The target is the head-tail adaptor of the Streptococcus prophage LambdaSa04, or possibly one domain of it. An antibody Fv is modelled against a site formed mostly by strands, with neighbouring loops.

Target sequence: MKIAPLSKRVFFEKRVIVKDAIGNESSQWQQLFSRWCSCKVLLETEGTTTVMVKNIHQLRFTLRYDSSIRELDSQTTRLRFEDKFYNIKAIDSLTYPQEIILIDATEEVQYANN

Starting Fv: VH: QVQLQESGPGLVKPSETLSLTCTVSGFSVSSYDLHWVRQAPGKGLEWLGVIEEYGLTYYNTPFTSRLTISVDTSKNQFSLKLSSVTAADTAVYYCARDDLEPFDHWGQGTLVTVSS VL: EIVLTQSPDFQSVTPKEKVTITCRASQSVYSDLHWYQQKPDQSPKLLIKHATTLESGIPSRFSGSGSGTDFTLTINSLEAEDAATYYCQQQQSLPLTFGQGTKLEIK

In silico complex, binder last:
């Protein structure tokens, strides 16, 4: 099994609910930890739709196995990578058990609804 | 209060193994990325390697064959071993903590001299 | 490996003057560029993190700017205690690297 060097830094953030003194709730992103990874762009089929492909990257992150990542709730956890945020689509800890974790994630687009 | 303190022999003979320990307080070695950095006399800073909180290590390329970083959670310590040393390995050695930020806390440093 | 090149290597400066130190990366480090101060016989001390964020407890006369490959550390009104060697450092990519250092002395 060959993988690219795990030399790039990725940060994990968790959405948390914060209450004020009178019980109003809001959500905030709290940094959890960082890991060293490699990353590649996943290719999209050109024939699906051309509307939004130019501003959105889907990435696959390769990391060394880490039980804290296996325990993540992907619905409340996002990635920060190279000054951009990514929403987790899948975490694969089973293909290379206890060696490698693969995370597929899609770039969060701040202004995609122009 | 976060503190890191290096300890070990100040003099090591050429071809032998340099061995240092960093004792930490105010935090657990299992909760942070922990680094070794060195500085030859009158020279700049050189990153040696890191051990992540789950024991994964990454070493700077020139040191991959000679460097071992390990952790002892029961003593709240982490260690450096650098084998086959030469005079070029004479330096002040620092341990440092990485708290999702750059190195926010450093040990005071310990001078290791490699000499016959 | 990302090489960080600082300018100048050495500068003799007068108190109260504005001092500018630059750091250039051989490839983009985005905002993962940090600045340290090291006084003689002391450990490095973190000044600026993530290019622009002042570390807690650091005097406001220090500031950082830049992103990508070109970064600047500024001391707006130099004080005698600022005589030290300053290093930039990147944590975007392994191996982690430091600039060669910039030594400031008081005239």
């Amino acid at each position: 099994m060959k993988i690219a060097p795990l030399s790039k830094r990725v940060f994990f953030e968790k959405r948390v609910i914060v209450k004020d003194a009178i019980g109003n709730e809001s959500s905030q992103w709290q940094q959890l930890f960082s890991r060293w990874c490699s990353c590649k762009v996943l290719l999209e089929t050109e024939g699906t739709t051309t509307v939004m492909v130019k501003n959105i990257h889907q990435l696959r992150f390769t990391l060394r196995y880490d039980s804290s990542i296996r325990e993540l709730d992907s619905q409340t956890t996002r990635l920060r990578f190279e000054d951009k945020f990514y929403n987790i689509k899948a975490i694969d800890s089973l293909t290379y058990p206890q060696e490698i974790i693969l995370i597929d994630a899609t770039e969060e687009v701040q202004y995609a609804n122009n | 209060q976060v503190q890191l303190q290096e300890s070990g022999p100040g003099l090591v003979k050429p071809s032998e193994t340099l061995s240092l320990t960093c004792t930490v307080s105010g935090f657990s070695v299992s909760s942070y990325d922990l680094h070794w950095v060195r500085q030859a006399p009158g020279k700049g800073l050189e990153w040696l390697g890191v051990i992540e909180e789950y024991g994964l290590t990454y070493y700077n390329t020139p040191f991959t064959s000679r460097l071992t970083i390990s952790v002892d959670t029961s003593k709240n310590q982490f260690s450096l071993k650098l084998s086959s040393v030469t005079a070029a390995d004479t330096a002040v050695y620092y341990c440092a903590r990485d708290d999702l930020e750059p190195f926010d806390h450093w040990g005071q440093g310990t001078l290791v001299t490699v000499s016959s | 490996e990302i090489v960080l090149t600082q300018s100048p290597d050495f500068q003799s400066v007068t108190p109260k003057e504005k001092v500018t130190i630059t750091c250039r990366a051989s490839q983009s480090v985005y905002s993962d560029l940090h600045w340290y101060q090291q006084k003689p016989d002391q450990s490095p001390k973190l000044l600026i993190k993530h290019a622009t964020t002042l570390e807690s407890g650091i005097p406001s006369r220090f500031s950082g700017s830049g992103s990508g490959t070109d970064f600047t550390l500024t001391i707006n009104s130099l004080e005698a205690e600022d005589a030290a060697t300053y290093y930039c450092q990147q944590q975007q990519s392994l191996p982690l690297t430091f600039g060669q250092g910039t030594k400031l002395e008081i005239k």

The site includes target S7, R9, F11, R35, W36 and R64 on strands, and D66, E82 and D83 in loops. Antibody residues are labelled heavy or light and numbered sequentially along each chain. Every gain, loss or lack of change described here is a computational estimate, as is every structure. Each step is compared with the template, the best design so far.

## Step 1: light 93

What does light S93W do in CDR-L3? It is predicted to impair binding severely. The serine only grazes target S7 and K8, and the tryptophan variant cannot be placed reliably. Its bulk may disturb the flanking light Q92 and L94, which both hydrogen-bond to the target's backbone.

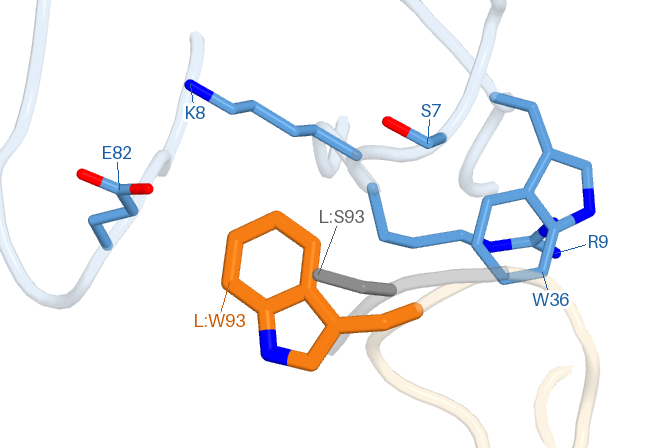
Light S93W is shown near target S7, K8 and R9, with the old side chain gray, the new one orange and target residues blue. These views use one predicted model apiece and draw its polar contacts as dashes; the discussion ignores those that don't recur across predictions.

## Step 2: heavy 58

How does heavy Y58L fare in CDR-H2? Predicted affinity is about the same. Tyrosine lies against target W36 and R64, while leucine keeps only W36. Backbone hydrogen bonds from heavy T57 to target R64 and light Q92 to target R9 also disappear, at little apparent cost. The template keeps tyrosine.

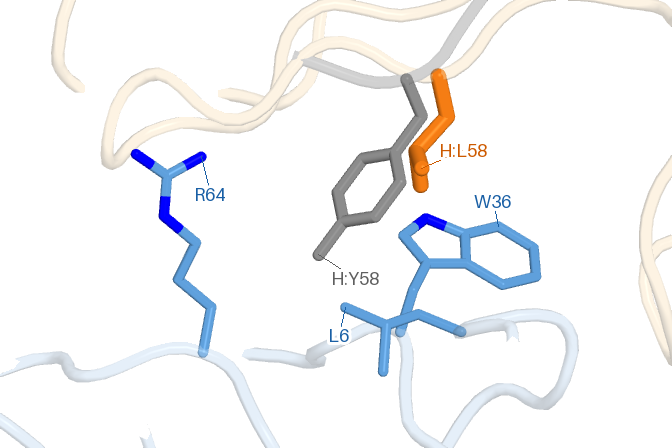
Heavy Y58L is shown with target L6, W36 and R64.

## Step 3: light 31

What follows from light S31R in CDR-L1? The variant is predicted to bind more weakly. Serine hydrogen-bonds to target D83 through both backbone and side chain, whereas arginine yields no dependable model of the complex. A short polar group may fit here better than a long, oppositely charged one.

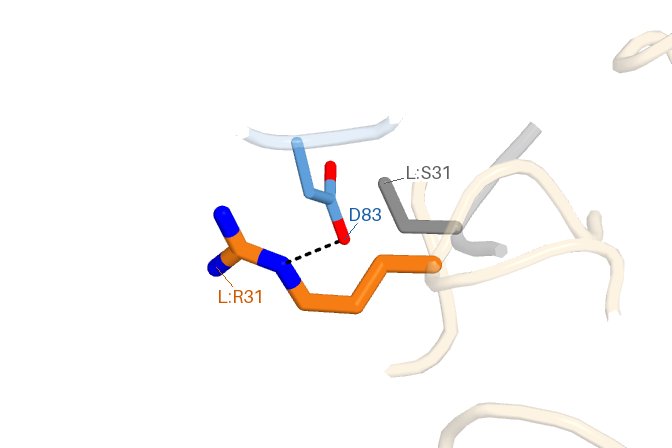
Light S31R appears beside target D83.

## Step 4: heavy 52 and 58

What happens when heavy E52W and Y58E are combined in CDR-H2? Predicted affinity is lower. Both original residues rest on target W36, and the glutamate also hydrogen-bonds to it. The variant's placement is uncertain, so its contacts cannot be read, and neither substitution can be blamed alone.

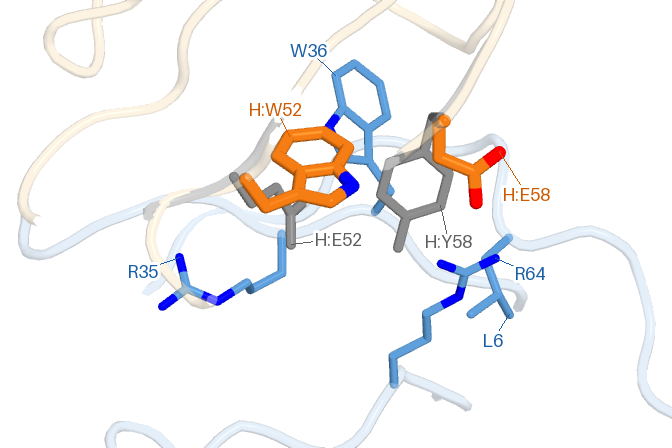
Heavy E52W and Y58E are laid onto the template's pose near target R35, W36 and R64.

## Step 5: light 30

How does light E30 compare with tyrosine, in the CDR-L1 substitution Y30E? The variant is far less likely to bind, by the model. Tyrosine sits against target E82 and D83 and hydrogen-bonds to E82. Glutamate gives no trustworthy pose, plausibly because it removes the ring and brings negative charge to an acidic loop.

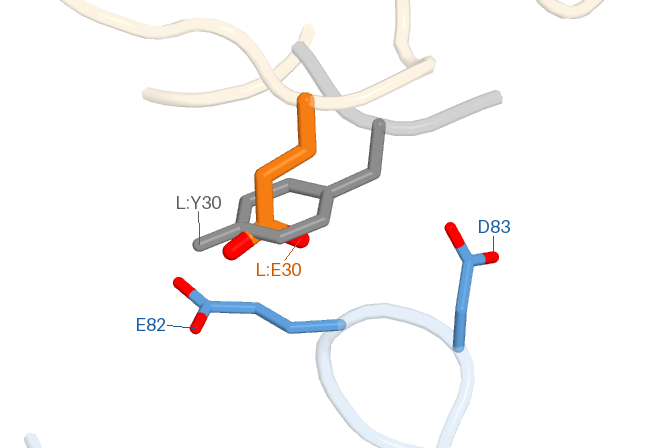
Light Y30E is drawn with target E82 and D83.

## Step 6: heavy 56 and 101

What do heavy L56S and E101S do together? They are predicted to improve binding. In CDR-H2, serine keeps leucine's contact with target R64. In CDR-H3, a glutamate that hardly reaches target R9 gives way to a serine resting on target F11. That contact may help, though the two effects cannot be separated. Both substitutions enter the template.

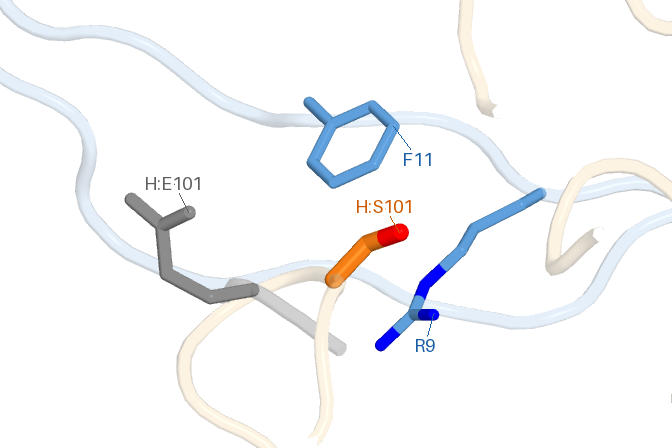
Heavy E101S is shown with target R9 and F11.

## Step 7: heavy 58 and light 94

What comes of pairing heavy Y58F with light L94P? Predicted affinity is much lower, and no reliable pose emerges. Light L94 contacts target S7 and W36 and forms a backbone hydrogen bond with S7. Proline lacks an amide hydrogen and restricts the backbone, so it may break this arrangement. The hydroxyl lost from heavy 58, beside target W36 and R64, could also contribute.

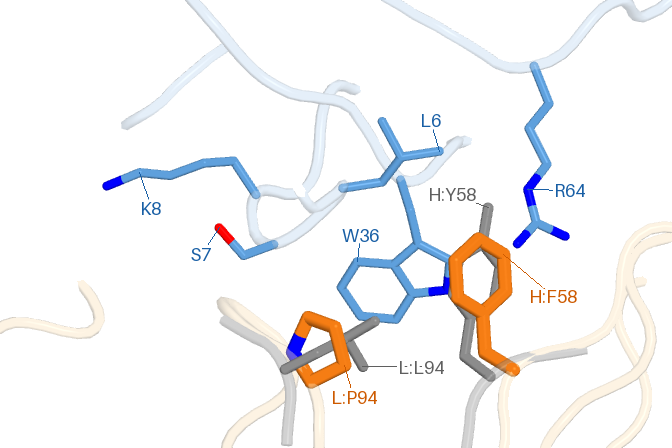
Light L94P and heavy Y58F appear with target S7, W36 and R64.

## Step 8: heavy 54 and 101

How do heavy Y54N and S101Y affect the template? The pair is predicted to impair binding. Heavy Y54 lies against target R35, D66 and S68; asparagine keeps R35 and hydrogen-bonds to D66. Heavy Y101 retains target F11 and adds packing and a hydrogen bond to target R80. Light Q92 loses its backbone bond to target R9, but step 2 tolerates that, so the contacts offer no clear explanation.

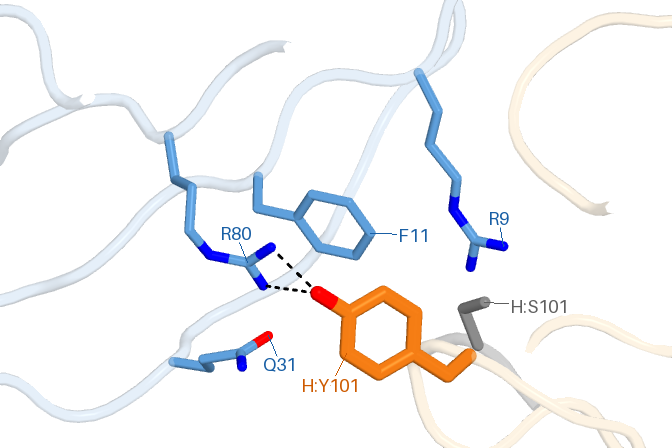
Heavy S101Y is drawn with target R9, F11, Q31 and R80.

## Step 9: light 92

What is the effect of light Q92T in CDR-L3? The variant is predicted to bind more tightly and becomes the template. Both residues make the same backbone hydrogen bond with target R9, and no new contact accounts for the gain. Threonine's branched side chain might steady the loop.

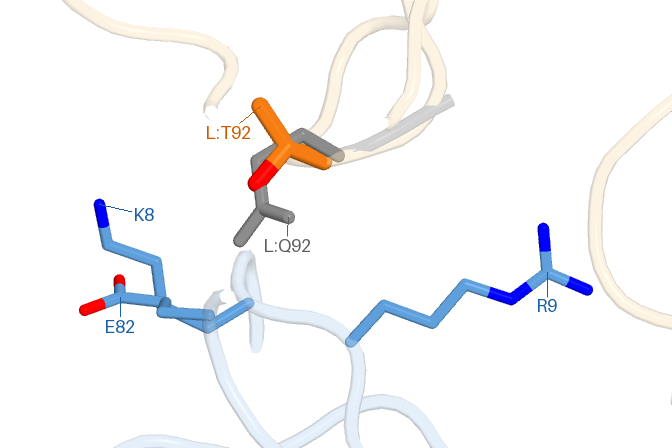
Light Q92T is shown near target K8, R9 and E82.

## Step 10: heavy 52 and 56

What if heavy E52L accompanies heavy S56T? The modelled interface deteriorates sharply. Leucine still touches target W36 but cannot reproduce glutamate's hydrogen bond to its backbone. Threonine hardly reaches target R64, which serine contacts, and heavy T57 and Y58 lose their hold on that arginine too. Together, the substitutions appear to loosen CDR-H2.

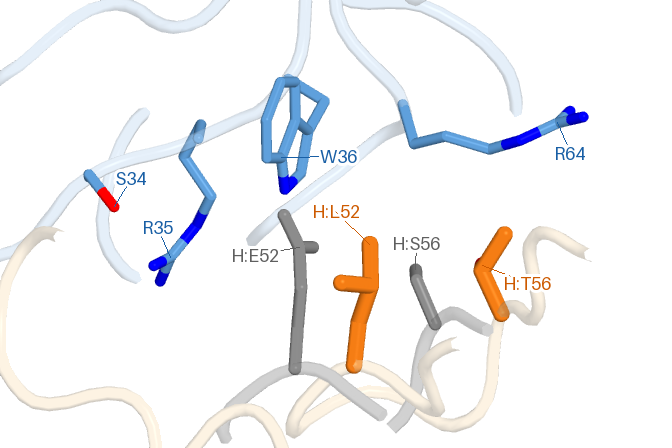
Heavy E52L and S56T appear with target R35, W36 and R64.

## Step 11: heavy 53

Does shortening an acid, with heavy E53D, matter? Predicted affinity is essentially unchanged. Either residue forms a salt bridge with target R35, suggesting that side-chain length has some latitude here. The template keeps glutamate.

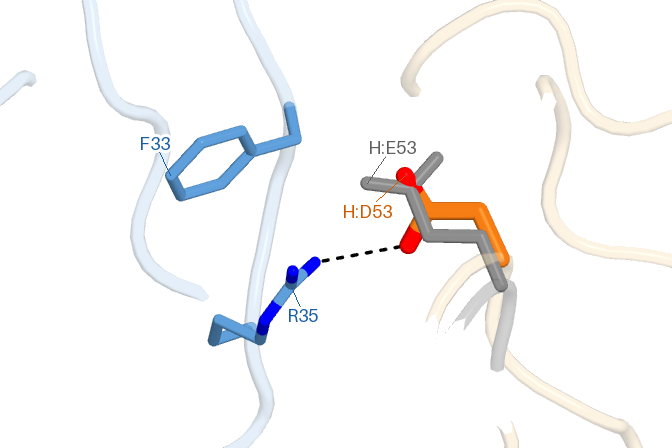
Heavy E53D is drawn beside target F33 and R35.

## Step 12: light 32

What does light D32N do in CDR-L1? It is predicted to impair binding greatly. Aspartate only brushes target F11, and asparagine brushes F11 and R9, so direct contacts explain little. Heavy T57 also loses its bond to target R64. The missing negative charge may matter through longer-range attraction to target R9.

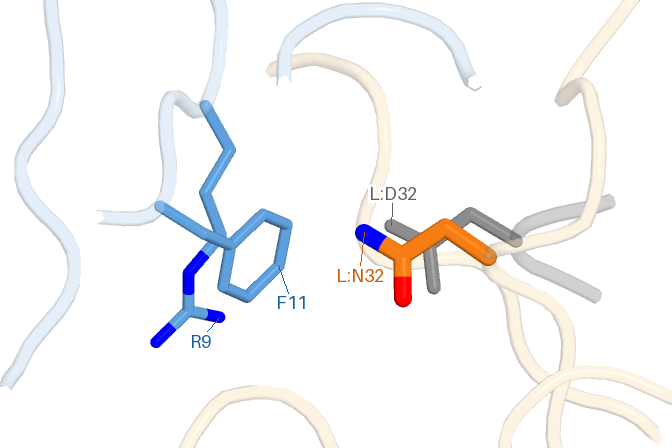
Light D32N is shown with target R9 and F11.

## Step 13: heavy 54

How does heavy Y54S fare in CDR-H2? Predicted affinity is higher, and serine joins the template. Tyrosine rests on target D66, whereas serine only skims R35 and D66. Meanwhile, heavy E52 gains packing and a salt bridge with target R35. Removing the ring may let that charged pair come together.

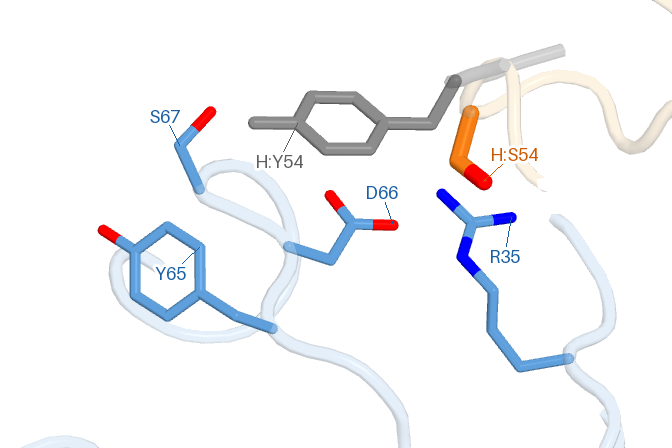
Heavy Y54S appears near target R35 and D66.

## Step 14: heavy 52

What happens with heavy E52Y alone? The variant is predicted to bind far more weakly. Glutamate lies against target R35 and W36, pairing with the arginine's charge and hydrogen-bonding to the tryptophan's backbone. Tyrosine leaves the pose unresolved, probably because a bulky neutral ring cannot fill those polar roles.

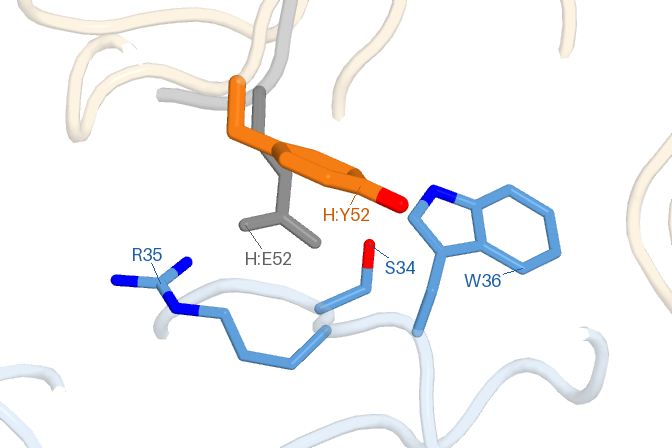
Heavy E52Y is laid onto the template's pose beside target S34, R35 and W36.

## Step 15: heavy 33 and light 91

What results from heavy D33H in CDR-H1 with light Q91K in CDR-L3? The modelled interface deteriorates greatly. Histidine trades aspartate's salt bridge with target R9 for a hydrogen bond, and adds contacts with target S34 and W36. Lysine replaces glutamine's hydrogen bond to R9 with a nearby positive charge. Both plausibly make the arginine's surroundings less welcoming, though their shares are unknown.

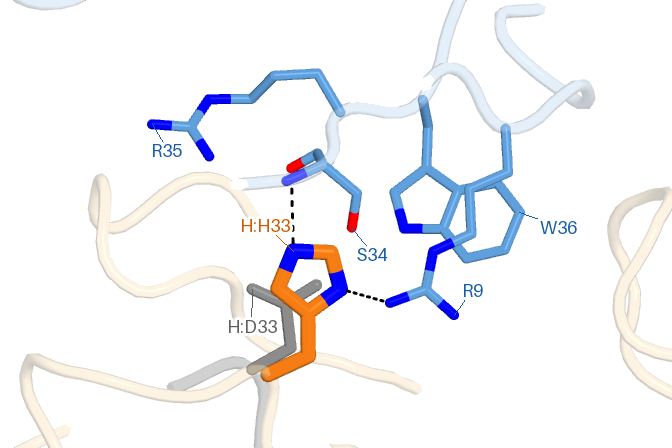
Heavy D33H is drawn with target R9, S34 and W36.

## Step 16: light 31 and 94

How do light S31K and L94H perform together? Predicted affinity is far lower. Lysine loses serine's hydrogen bonds to target D83, while histidine keeps leucine's contacts and adds target L6. Elsewhere, heavy E52 loses its salt bridge to target R35, and light Q91 its bond to target R9. As in step 3, a long basic residue may fit light 31 poorly, but histidine could share responsibility.

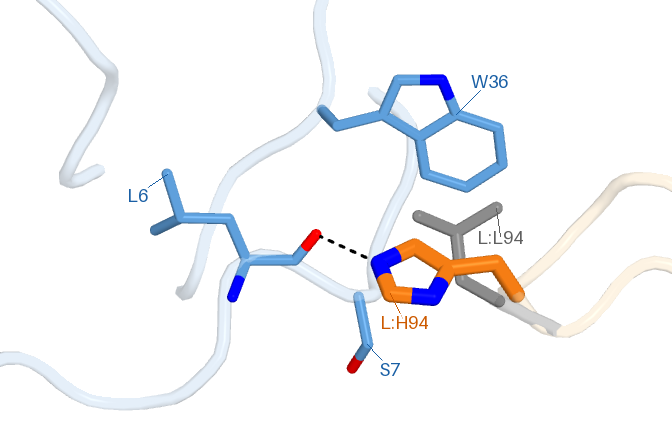
Light L94H is shown with target L6, S7 and W36.

## Step 17: heavy 57

What does heavy T57L change in CDR-H2? Predicted binding stays about level. Both residues hydrogen-bond to target R64 through the backbone, which probably explains the tolerance. Heavy E52 also comes near the like-charged target D66. The template keeps threonine.

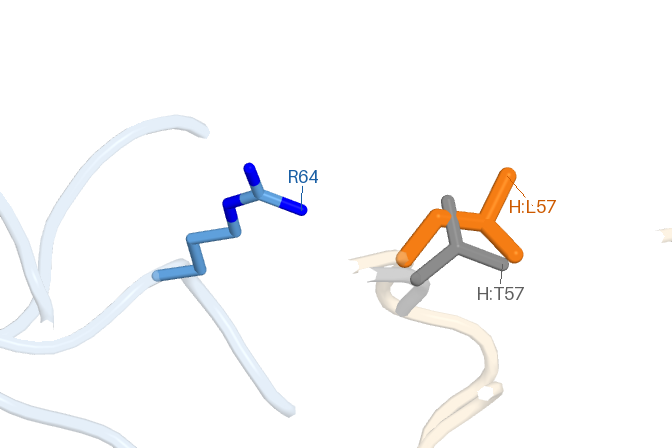
Heavy T57L appears beside target R64.

## The resulting design

The best design of the series carries heavy Y54S, L56S and E101S with light Q92T. It is predicted to bind far more tightly than the starting Fv, and its interface is modelled with confidence.

Final Fv: VH: QVQLQESGPGLVKPSETLSLTCTVSGFSVSSYDLHWVRQAPGKGLEWLGVIEESGSTYYNTPFTSRLTISVDTSKNQFSLKLSSVTAADTAVYYCARDDLSPFDHWGQGTLVTVSS VL: EIVLTQSPDFQSVTPKEKVTITCRASQSVYSDLHWYQQKPDQSPKLLIKHATTLESGIPSRFSGSGSGTDFTLTINSLEAEDAATYYCQQQTSLPLTFGQGTKLEIK

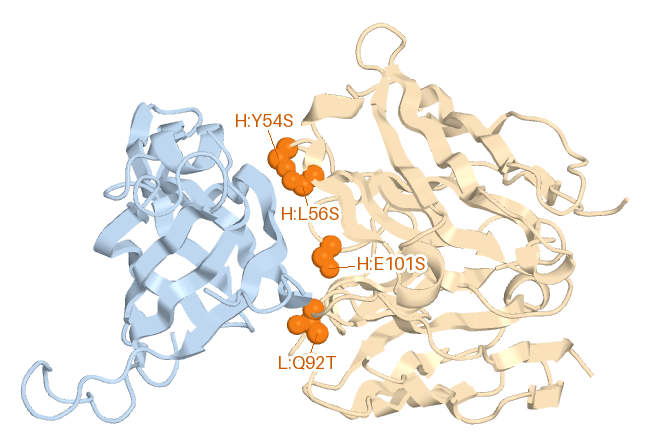
The whole complex shows the target in pale blue and the Fv in pale orange, with side chains that differ from the start as orange spheres.

## What this target wants

The predictions favor acids facing the target's arginines: heavy D33 and D98 at R9, and heavy E52 with either acid at heavy 53 at R35. Light Q91 adds a hydrogen bond to target R9, and aspartate is preferred to asparagine at light 32 despite scant contact.

Target W36 is met by nonpolar surfaces from light L94, light L96 and heavy 58, where tyrosine or leucine serves. Heavy L100 covers the patch around target F11 and F33. The target's acidic E82 and D83 suit the neutral hydrogen-bonding residues light Y30 and S31.

Backbone bonds from light T92 and L94 hold CDR-L3 against target R9 and S7. The predictions also favor small side chains at several positions, with serine at heavy 54 and, as a pair, at heavy 56 and 101.

They disfavor tryptophan at light 93, an acid at light 30, long basic residues at light 31 and loss of the glutamate at heavy 52. On the evidence of paired substitutions only, proline or histidine at light 94 and added positive charge near target R9 are also best avoided.